# Exploring a nanobody interface with a toxin from Acetobacteraceae

The target was a toxin from Acetobacteraceae: MKQLVFSPAAKNDLLNIWDYGADNFGEDAADRYHDEIMDIMERVAAGVYQGRDASHIRAGYLKYNLRREVAFYRESDDRIEVIRILGGAMDHARHL

The starting nanobody, numbered sequentially along its chain: EVQLVESGGGLVQAGGSLRLSCVASGIDIVFNRMAWYRQPPGNERDWVATIKFNKLRYADSVKGRFTVSRDNAKNTLYLQMNSLEPEDTATYYCWDRDHPIWGQGTLVTVSS

Predicted complex (target, then binder):
């Protein structure tokens, strides 16, 4: 069973995602989306969901598409480490 | 697993200041939705302040006097209380929405 861990940059990405949602759609909607993101990433850590290979962007990385973002992560023996959660239209290679 | 430990309470004269701490373990407070509550003697717990990600909210009774902050390196939530009044006398608790547990609380007594 793998532990879900967020990098400092990914934590900041989550803060910014929530802030955007709260400002544009209200705090209840932002809370629901945050809960959805966390549920998805927990399912990835449990092996219920599988990400796609993202090695063409950064060697050894995996990715999972969220509603409006892409989560980039690494997988090791005991953990799923979320490195960034970036907007879908961003140049991901530049921001990783 | 998840633990919240409040400290920093004590006896202070009206007009004084205190800073309360809430040290968290088993969770990462950076993206948690947390709050401060207080329970005056013989009364129910009252909401004081909420921190959700980058947004802070305060009860009208404490606006301008109380400030919430956090120290990510110490996994600690703070409540800075200034211009204290006798009505602020209470046991203060931190609270985490995602793991709805209470700490033991820390007593603040404001003397006139």
């Amino acid at each position: 069973m793998k532990q879900l861990v967020f990098s400092p940059a990914a934590k900041n990405d989550l803060l910014n995602i929530w802030d955007y949602g709260a400002d544009n759609f209200g705090e209840d909607a932002a809370d629901r989306y945050h809960d959805e993101i966390m549920d998805i990433m927990e399912r990835v850590a449990a092996g219920v969901y599988q990400g796609r290979d993202a090695s063409h962007i950064r060697a050894g990385y995996l990715k999972y598409n969220l509603r409006r973002e892409v989560a980039f992560y690494r997988e090791s023996d005991d953990r799923i480490e979320v490195i960034r959660i970036l907007g879908g239209a961003m140049d991901h290679a530049r921001h990783l | 697993e998840v633990q919240l430990v409040e400290s920093g309470g004590g006896l202070v004269q009206a007009g004084g200041s205190l800073r309360l701490s809430c040290v968290a373990s088993g969770i990462d407070i950076v993206f948690n939705r947390m709050a401060w509550y207080r329970q005056p003697p013989g009364n129910e717990r009252d909401w004081v302040a909420t921190i959700k990600f980058n947004k802070l909210r305060y009860a009208d009774s404490v606006k301008g006097r109380f400030t919430v902050s956090r120290d990510n390196a110490k996994n600690t939530l703070y409540l800075q209380m200034n211009s204290l009044e006798p009505e602020d006398t209470a046991t203060y608790y931190c609270w985490d929405r995602d793991h709805p547990i209470w700490g033991q609380g820390t007593l603040v007594t404001v003397s006139s």

All structures and binding changes described here were computed predictions, not experimental observations.

## Variant 1

Together, the binder substitutions Asp28Thr and Val30Ser in CDR1 and Phe53Tyr and Lys55Glu in CDR2 pushed predicted binding downward. Neither the starting nanobody nor this variant could be placed reliably on the target, so no contacts explained the drop. The starting sequence remained the running best.

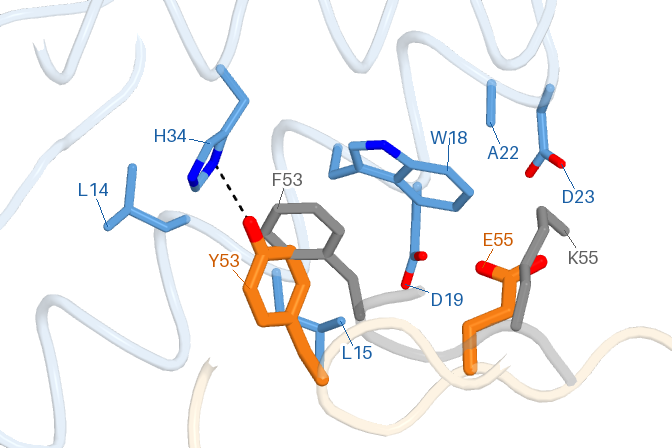
Phe53Tyr and Lys55Glu with target residues including Leu15, Trp18 and Asp23, showing old side chains in gray, new ones in orange and the target's residues in blue. Here and below, any dashes link polar atoms that lie close in one sampled model; the text counts only contacts that most of the models share.

## Variant 2

The effect of Phe53Met on predicted binding was favorable, and this variant became the running best. The nanobody now settled into a defined position, with Met53 against Leu15, Trp18 and His34 on a helical face of the target. Methionine is hydrophobic like phenylalanine but slimmer and more flexible, which probably helped it fit among these side chains.

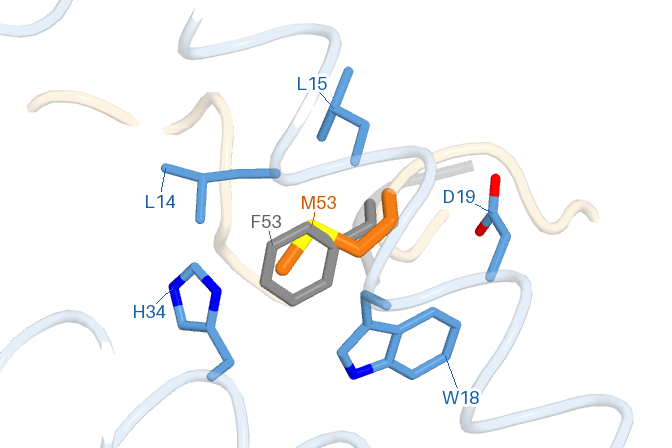
Phe53Met with the target's Leu15, Trp18 and His34.

## Variant 3

Asn54Arg, in CDR2, left the nanobody a weaker predicted binder, and it was dropped. Asn54 had rested against the target's Asp19 and hydrogen-bonded to it. Arginine formed a salt bridge with Asp19, lay against Leu15 and hydrogen-bonded to the target's Asn12 and Asn16. These contacts looked attractive and did not explain the loss.

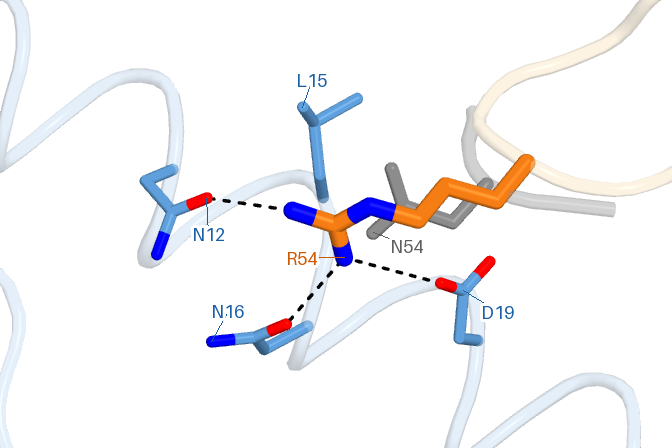
Asn54Arg with the target's Asn12, Leu15, Asn16 and Asp19.

## Variant 4

Phe31Leu, in CDR1, was expected to weaken the complex and was not kept. The phenylalanine had nestled among the target's Lys11, Leu14, Leu15 and His34, whereas leucine met only Phe6. Other binder residues gained some packing, but the salt bridges from Arg33 to target Asp31 and from Lys55 to target Asp23 disappeared, as did Lys52's contact with Trp18. The broad aromatic ring seemed to help seat the surrounding interface.

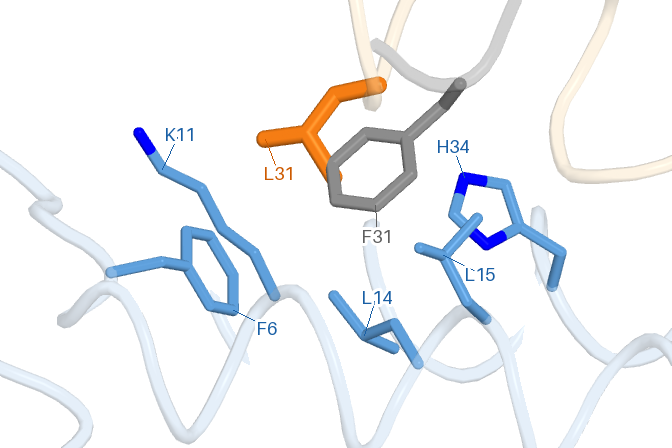
Phe31Leu with the target's Phe6, Lys11, Leu14, Leu15 and His34.

## Variant 5

The binder with Asp28Gln, Val30Pro, Phe31Asn and Lys52Met was a far weaker predicted hit than the running best, with no dependable placement. Besides removing the Phe31 ring, these substitutions took away the charges that had paired binder Asp28 with target Lys11 and binder Lys52 with target Asp31. Proline could also have constrained CDR1, but the individual effects could not be separated.

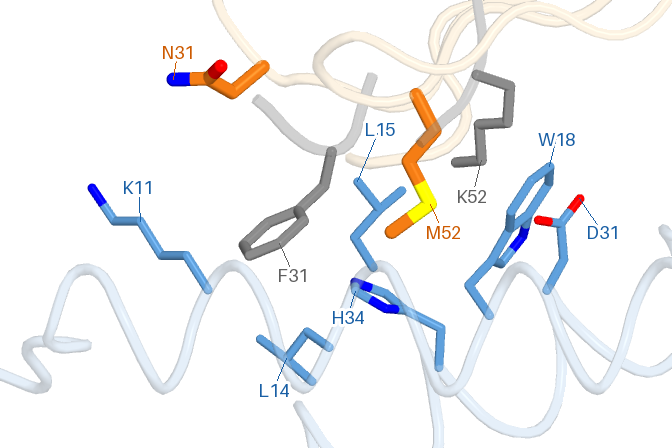
Lys52Met and Phe31Asn with target residues including Leu15, Trp18, Asp31 and His34.

## Variant 6

Asp98Asn, in CDR3, pushed modelled binding downward and was set aside. It replaced a negative charge with a neutral amide of similar size. Neither side chain held a lasting contact with the target, so the interface offered no explanation.

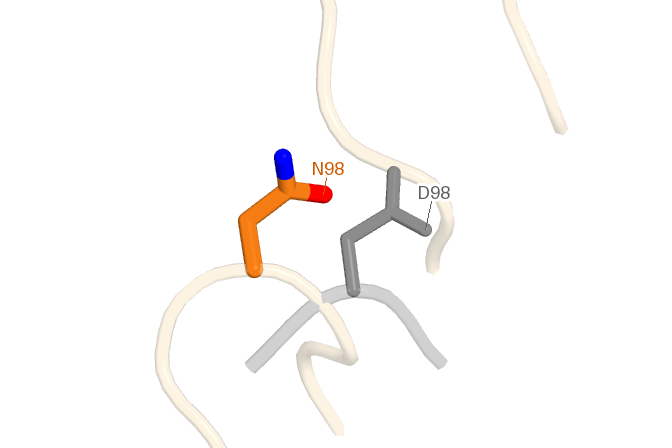
Asp98Asn, with no target residue close enough to be drawn.

## Variant 7

The combined effect of Phe31Leu and Asn54Arg on predicted binding was severely detrimental. Each had been unfavorable alone, and together they left the nanobody without a clear docking position. Disturbing both the ring's seat near target Leu14 and the Asn54 hydrogen bond to target Asp19 was apparently more than this interface tolerated.

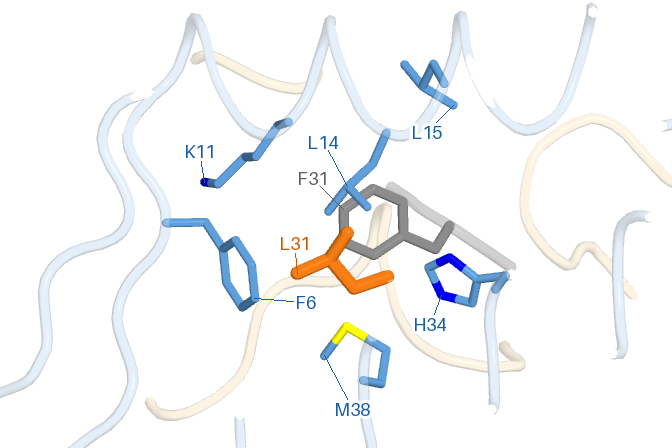
Phe31Leu with target residues including Phe6, Leu14, Leu15 and His34.

## Variant 8

Phe31Trp, Lys52Ser, Lys55Phe and Arg57Met left the nanobody a much weaker predicted binder that could not be reliably positioned. Lys52, Lys55 and Arg57 had formed salt bridges with the target's Asp31, Asp23 and Glu27, respectively. Stripping those positive charges from CDR2 plausibly hurt against such an acidic surface. Whether the bulkier tryptophan could have fitted at position 31 remained unresolved.

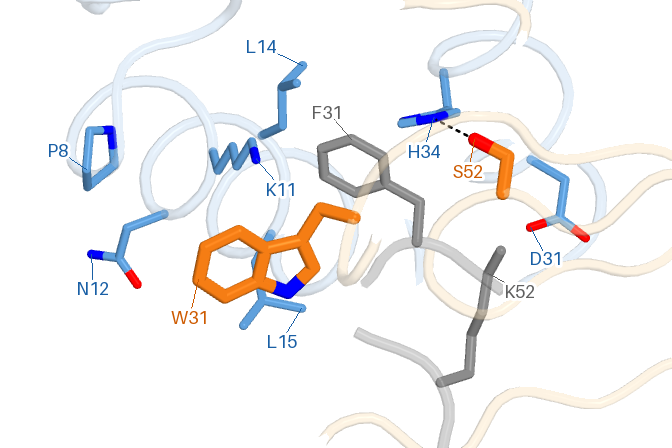
Phe31Trp and Lys52Ser with target residues including Lys11, Leu15, Asp31 and His34.

## Variant 9

The combination of Phe31Leu, Met53Leu, Asn54Arg and Lys55Arg was expected to weaken the complex, and it was discarded. The binder shifted on the target. Leu53 kept methionine's partners and Arg54 paired with target Asp19, but Leu31 touched only the target's Phe6 and Leu14.

Arg55 reached the target's Glu27, Asp28 and Asp31 in place of Asp23, while binder Lys52 left Trp18 and traded Asp31 for Asp35. The new salt bridges seemingly did not make up for the disturbed fit.

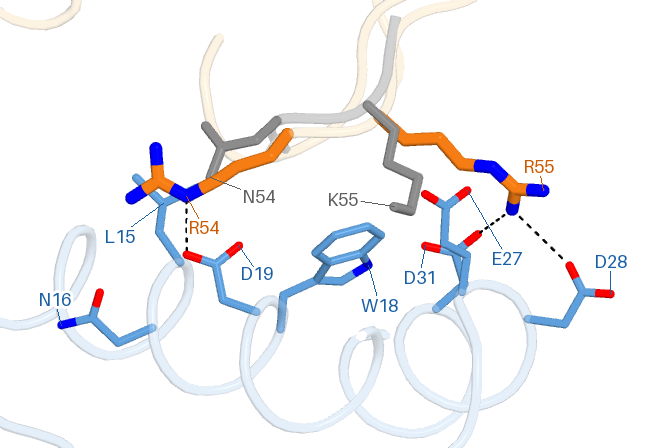
Lys55Arg and Asn54Arg with target residues including Trp18, Asp19, Glu27 and Asp31, with the old binder laid onto the new pose.

## Variant 10

The binder with Asn54Asp was a far weaker predicted hit than the running best and had no well-defined binding position. Asparagine's amide could donate a hydrogen bond to the target's Asp19. Aspartate, nearly identical in shape, offered a negative charge instead, making repulsion the likely cause.

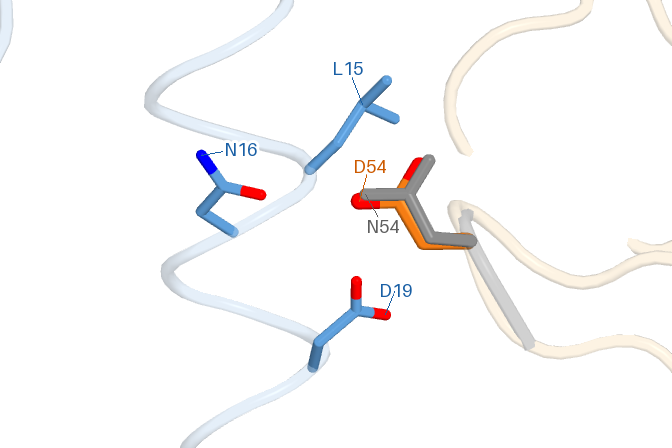
Asn54Asp with the target's Leu15, Asn16 and Asp19, with the variant laid onto the earlier design's pose.

## Variant 11

Lys52Arg left predicted binding essentially where it was, so the running best kept its lysine. Lys52 had lain against target Trp18 and paired with Asp31, whereas arginine only grazed Asp31 and His34. Binder Lys55 also exchanged its Asp23 salt bridge for packing against Glu27. Retaining a positive charge in this region may have mattered more than the exact pairings.

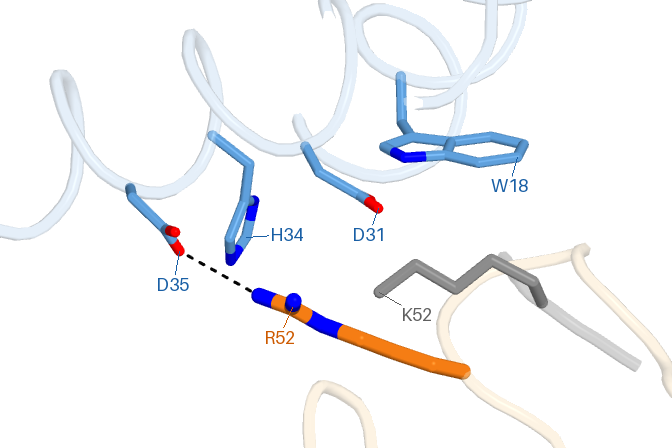
Lys52Arg with the target's Trp18, Asp31, His34 and Asp35.

## Variant 12

The effect of Asn54Glu on computed binding was strongly detrimental, and the nanobody's placement became uncertain. Like aspartate, glutamate replaced the hydrogen bond donor facing target Asp19 with a carboxylate. Its extra length brought no rescue, supporting the inference that negative charge was the problem.

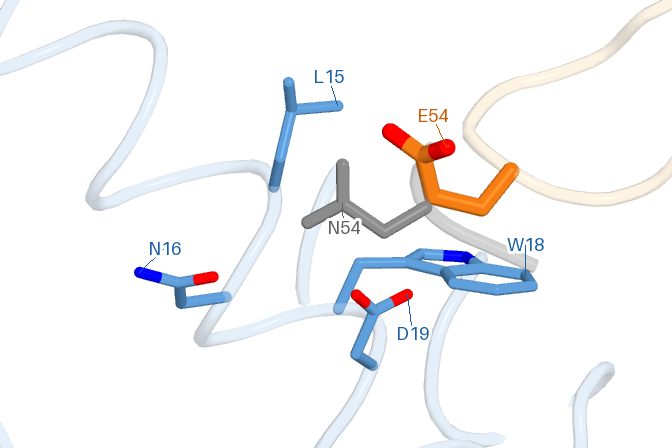
Asn54Glu with the target's Leu15, Asn16, Trp18 and Asp19.

## Variant 13

Asn54Arg, Lys55Arg, Arg57Asn and Pro100Lys left the nanobody a stronger predicted binder, and all four joined Met53 in the new running best. Arg54 replaced the hydrogen bond to target Asp19 with a salt bridge, lay along Leu15 and hydrogen-bonded to Asn16. Arg55 kept lysine's contacts with Trp18 and Asp23 and also reached Asp19.

Position 57 gave up target Glu27, which binder Lys52 picked up, and Arg33 lost its bridge to target Asp31. Position 100, in CDR3, had no stable target contact before or after. The adjacent arginines plausibly suited the acidic patch, but no single substitution could take credit, especially as Asn54Arg alone had been unfavorable.

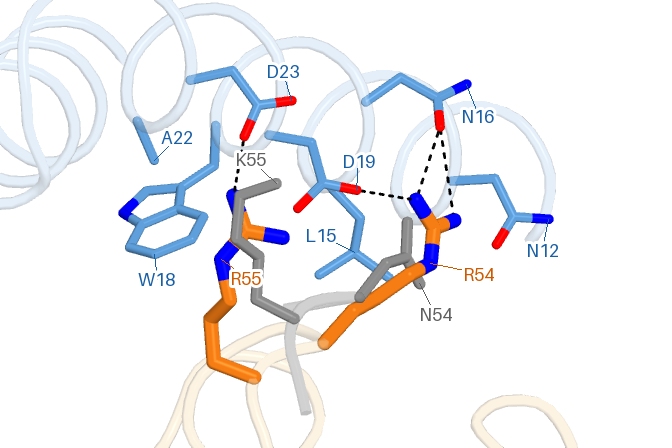
Lys55Arg and Asn54Arg with target residues including Asn16, Trp18, Asp19 and Asp23.

## Variant 14

Arg97Asp and Asp98Asn were together expected to strengthen the complex, and both were carried into the running best. Neither CDR3 position engaged the target consistently before or after, and binder Lys52 actually lost its bridge to Glu27, so the contacts did not explain the gain. Asp98Asn had been unfavorable in an earlier background, and Arg97Asp was never tested alone.

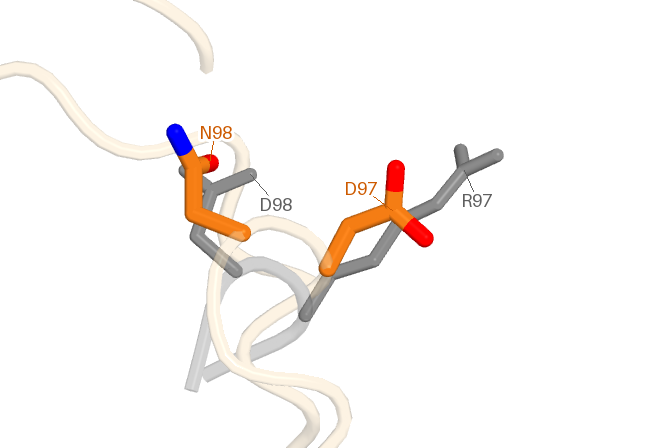
Arg97Asp and Asp98Asn, with no target residue close enough to be drawn.

## Variant 15

The binder with Asp28Ser, Phe31Leu, Lys52Ala and Arg54Trp was a much weaker predicted hit than the running best and found no convincing position. It shed the charges that had paired with the target's Lys11, Asp31 and Asp19, along with the Phe31 ring. Tryptophan supplied hydrophobic surface but could not replace arginine's salt bridge.

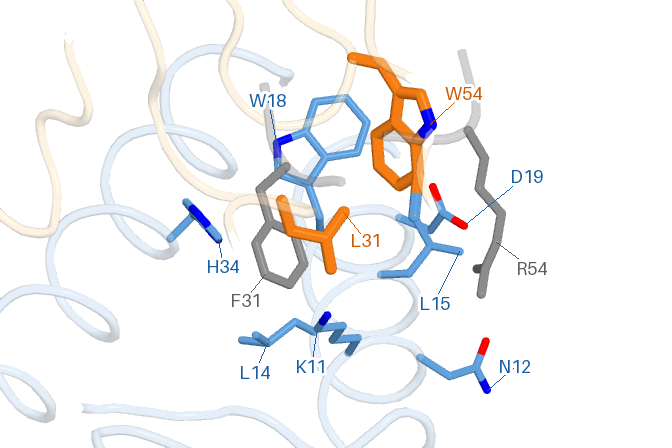
Phe31Leu and Arg54Trp with target residues including Leu14, Leu15, Asp19 and His34.

## Variant 16

Val30Met, Phe31Leu, Met53Arg and Arg55Glu pushed predicted binding sharply downward. In a shifted complex, Met30 still touched target Lys11, and Leu31 kept most of the ring's partners, meeting His34 through a backbone hydrogen bond. Arg53 paired with Asp19 but no longer rested on His34, and Arg54 lost Leu15 and Asn16.

Glu55 surrendered the bridges to target Asp19 and Asp23 and sat near the like-charged Glu27. That repulsion was a plausible contributor, though it was not isolated.

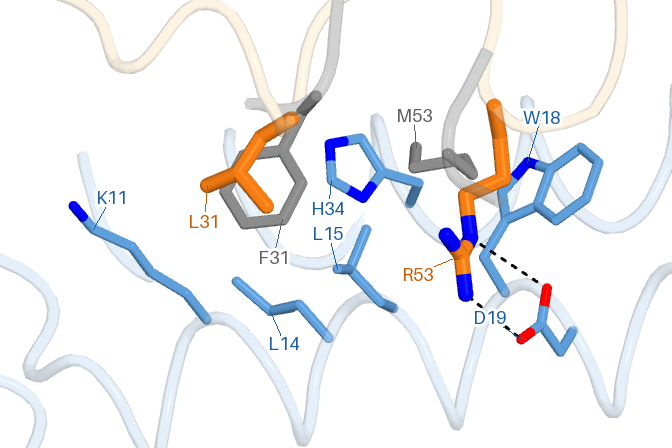
Phe31Leu and Met53Arg with target residues including Leu15, Trp18, Asp19 and His34.

## Variant 17

The effect of Val30Arg, Phe31Tyr, Arg33Lys and Arg54Leu on modelled binding was heavily detrimental, leaving no trustworthy placement. Val30 had rested against target Lys11, where arginine risked repulsion. Tyrosine added a hydroxyl to a ring in largely hydrophobic surroundings, and Leu54 lacked the polar groups to engage target Asn16 or Asp19. Any of these could have contributed.

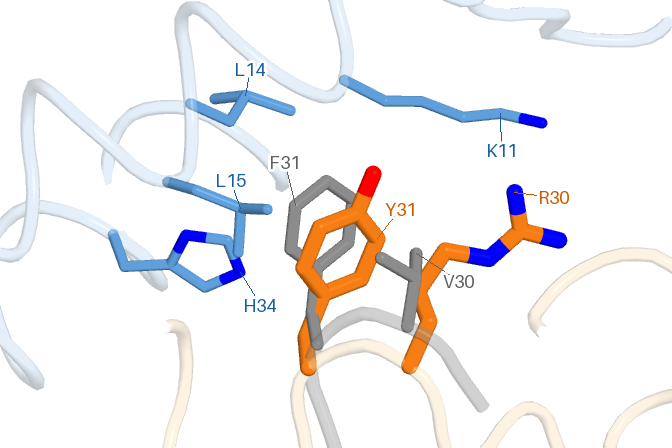
Phe31Tyr and Val30Arg with the target's Lys11, Leu14, Leu15 and His34.

## Variant 18

Phe31Ser, Arg33Thr, Lys52Ile and Arg54Val left the nanobody a far weaker predicted binder with an unresolved position. Serine was probably too small and polar to cover the target's Leu14 and Leu15, while isoleucine and valine could not form the bridges to Asp31 and Asp19. Binder Arg33 had held no persistent target contact in the running best.

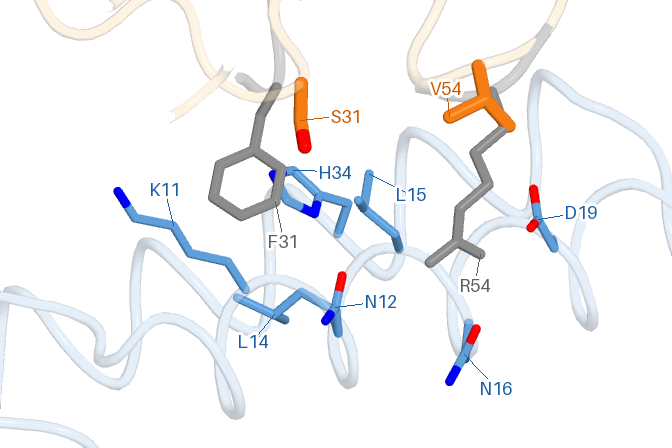
Arg54Val and Phe31Ser with target residues including Leu15, Asn16, Asp19 and His34, with the variant laid onto the earlier design's pose.

## Variant 19

Phe31Met, Arg33Lys, Lys52Ser and Arg54Leu were expected to weaken the complex greatly, and no reliable arrangement emerged. Methionine kept position 31 hydrophobic but lacked the flat ring, and the binder again lost the charges facing target Asp31 and Asp19. The damage could not be assigned to one substitution, and the running best stood.

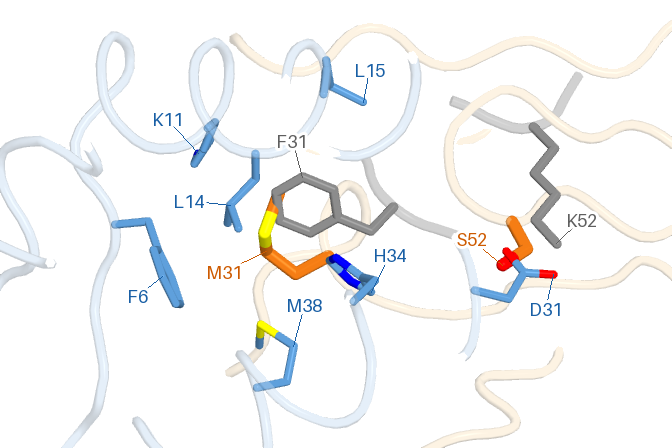
Phe31Met and Lys52Ser with target residues including Phe6, Leu14, Asp31 and His34.

## The overall best design

Variant 14 came out on top, carrying Phe53Met, Asn54Arg, Lys55Arg, Arg57Asn, Arg97Asp, Asp98Asn and Pro100Lys. Its predicted binding was far better than that of the starting nanobody, although the modelled interface was only moderately certain.

Its sequence: EVQLVESGGGLVQAGGSLRLSCVASGIDIVFNRMAWYRQPPGNERDWVATIKMRRLNYADSVKGRFTVSRDNAKNTLYLQMNSLEPEDTATYYCWDDNHKIWGQGTLVTVSS

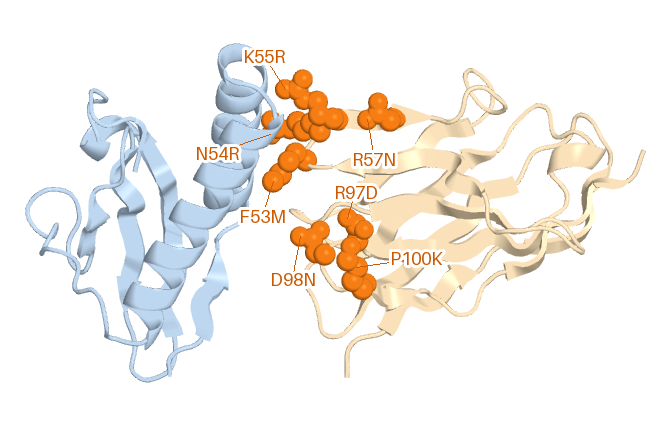
The whole final complex, with the target in pale blue, the binder in pale orange and side chains that differ from the start as orange spheres.

## What this target wants from a binder

The predictions favored a hydrophobic center supplied by CDR1 and CDR2. Binder Phe31 covered the target's Lys11, Leu14, Leu15 and His34, and every variant that replaced it fared worse, though only leucine was tested alone. Flexible Met53 suited the neighboring surface of Leu15, Trp18 and His34 better than phenylalanine did.

Around that center, they favored complementary charges. Binder Asp28 paired with target Lys11, with Val30 packed alongside. Position 52 accepted lysine or arginine near target Asp31. Arg54 and Arg55 engaged the acidic patch of Asp19 and Asp23 while lying against Leu15 and Trp18, but they helped only as part of a larger set of substitutions. CDR3 influenced the predictions without lasting target contacts, so it offered no clear side-chain rule.

Above all, the predictions argued against an acidic residue at position 54, and less directly at 55. They also disfavored giving up the Phe31 ring, and combinations that stripped CDR2 of the positive charges facing the target's acidic residues.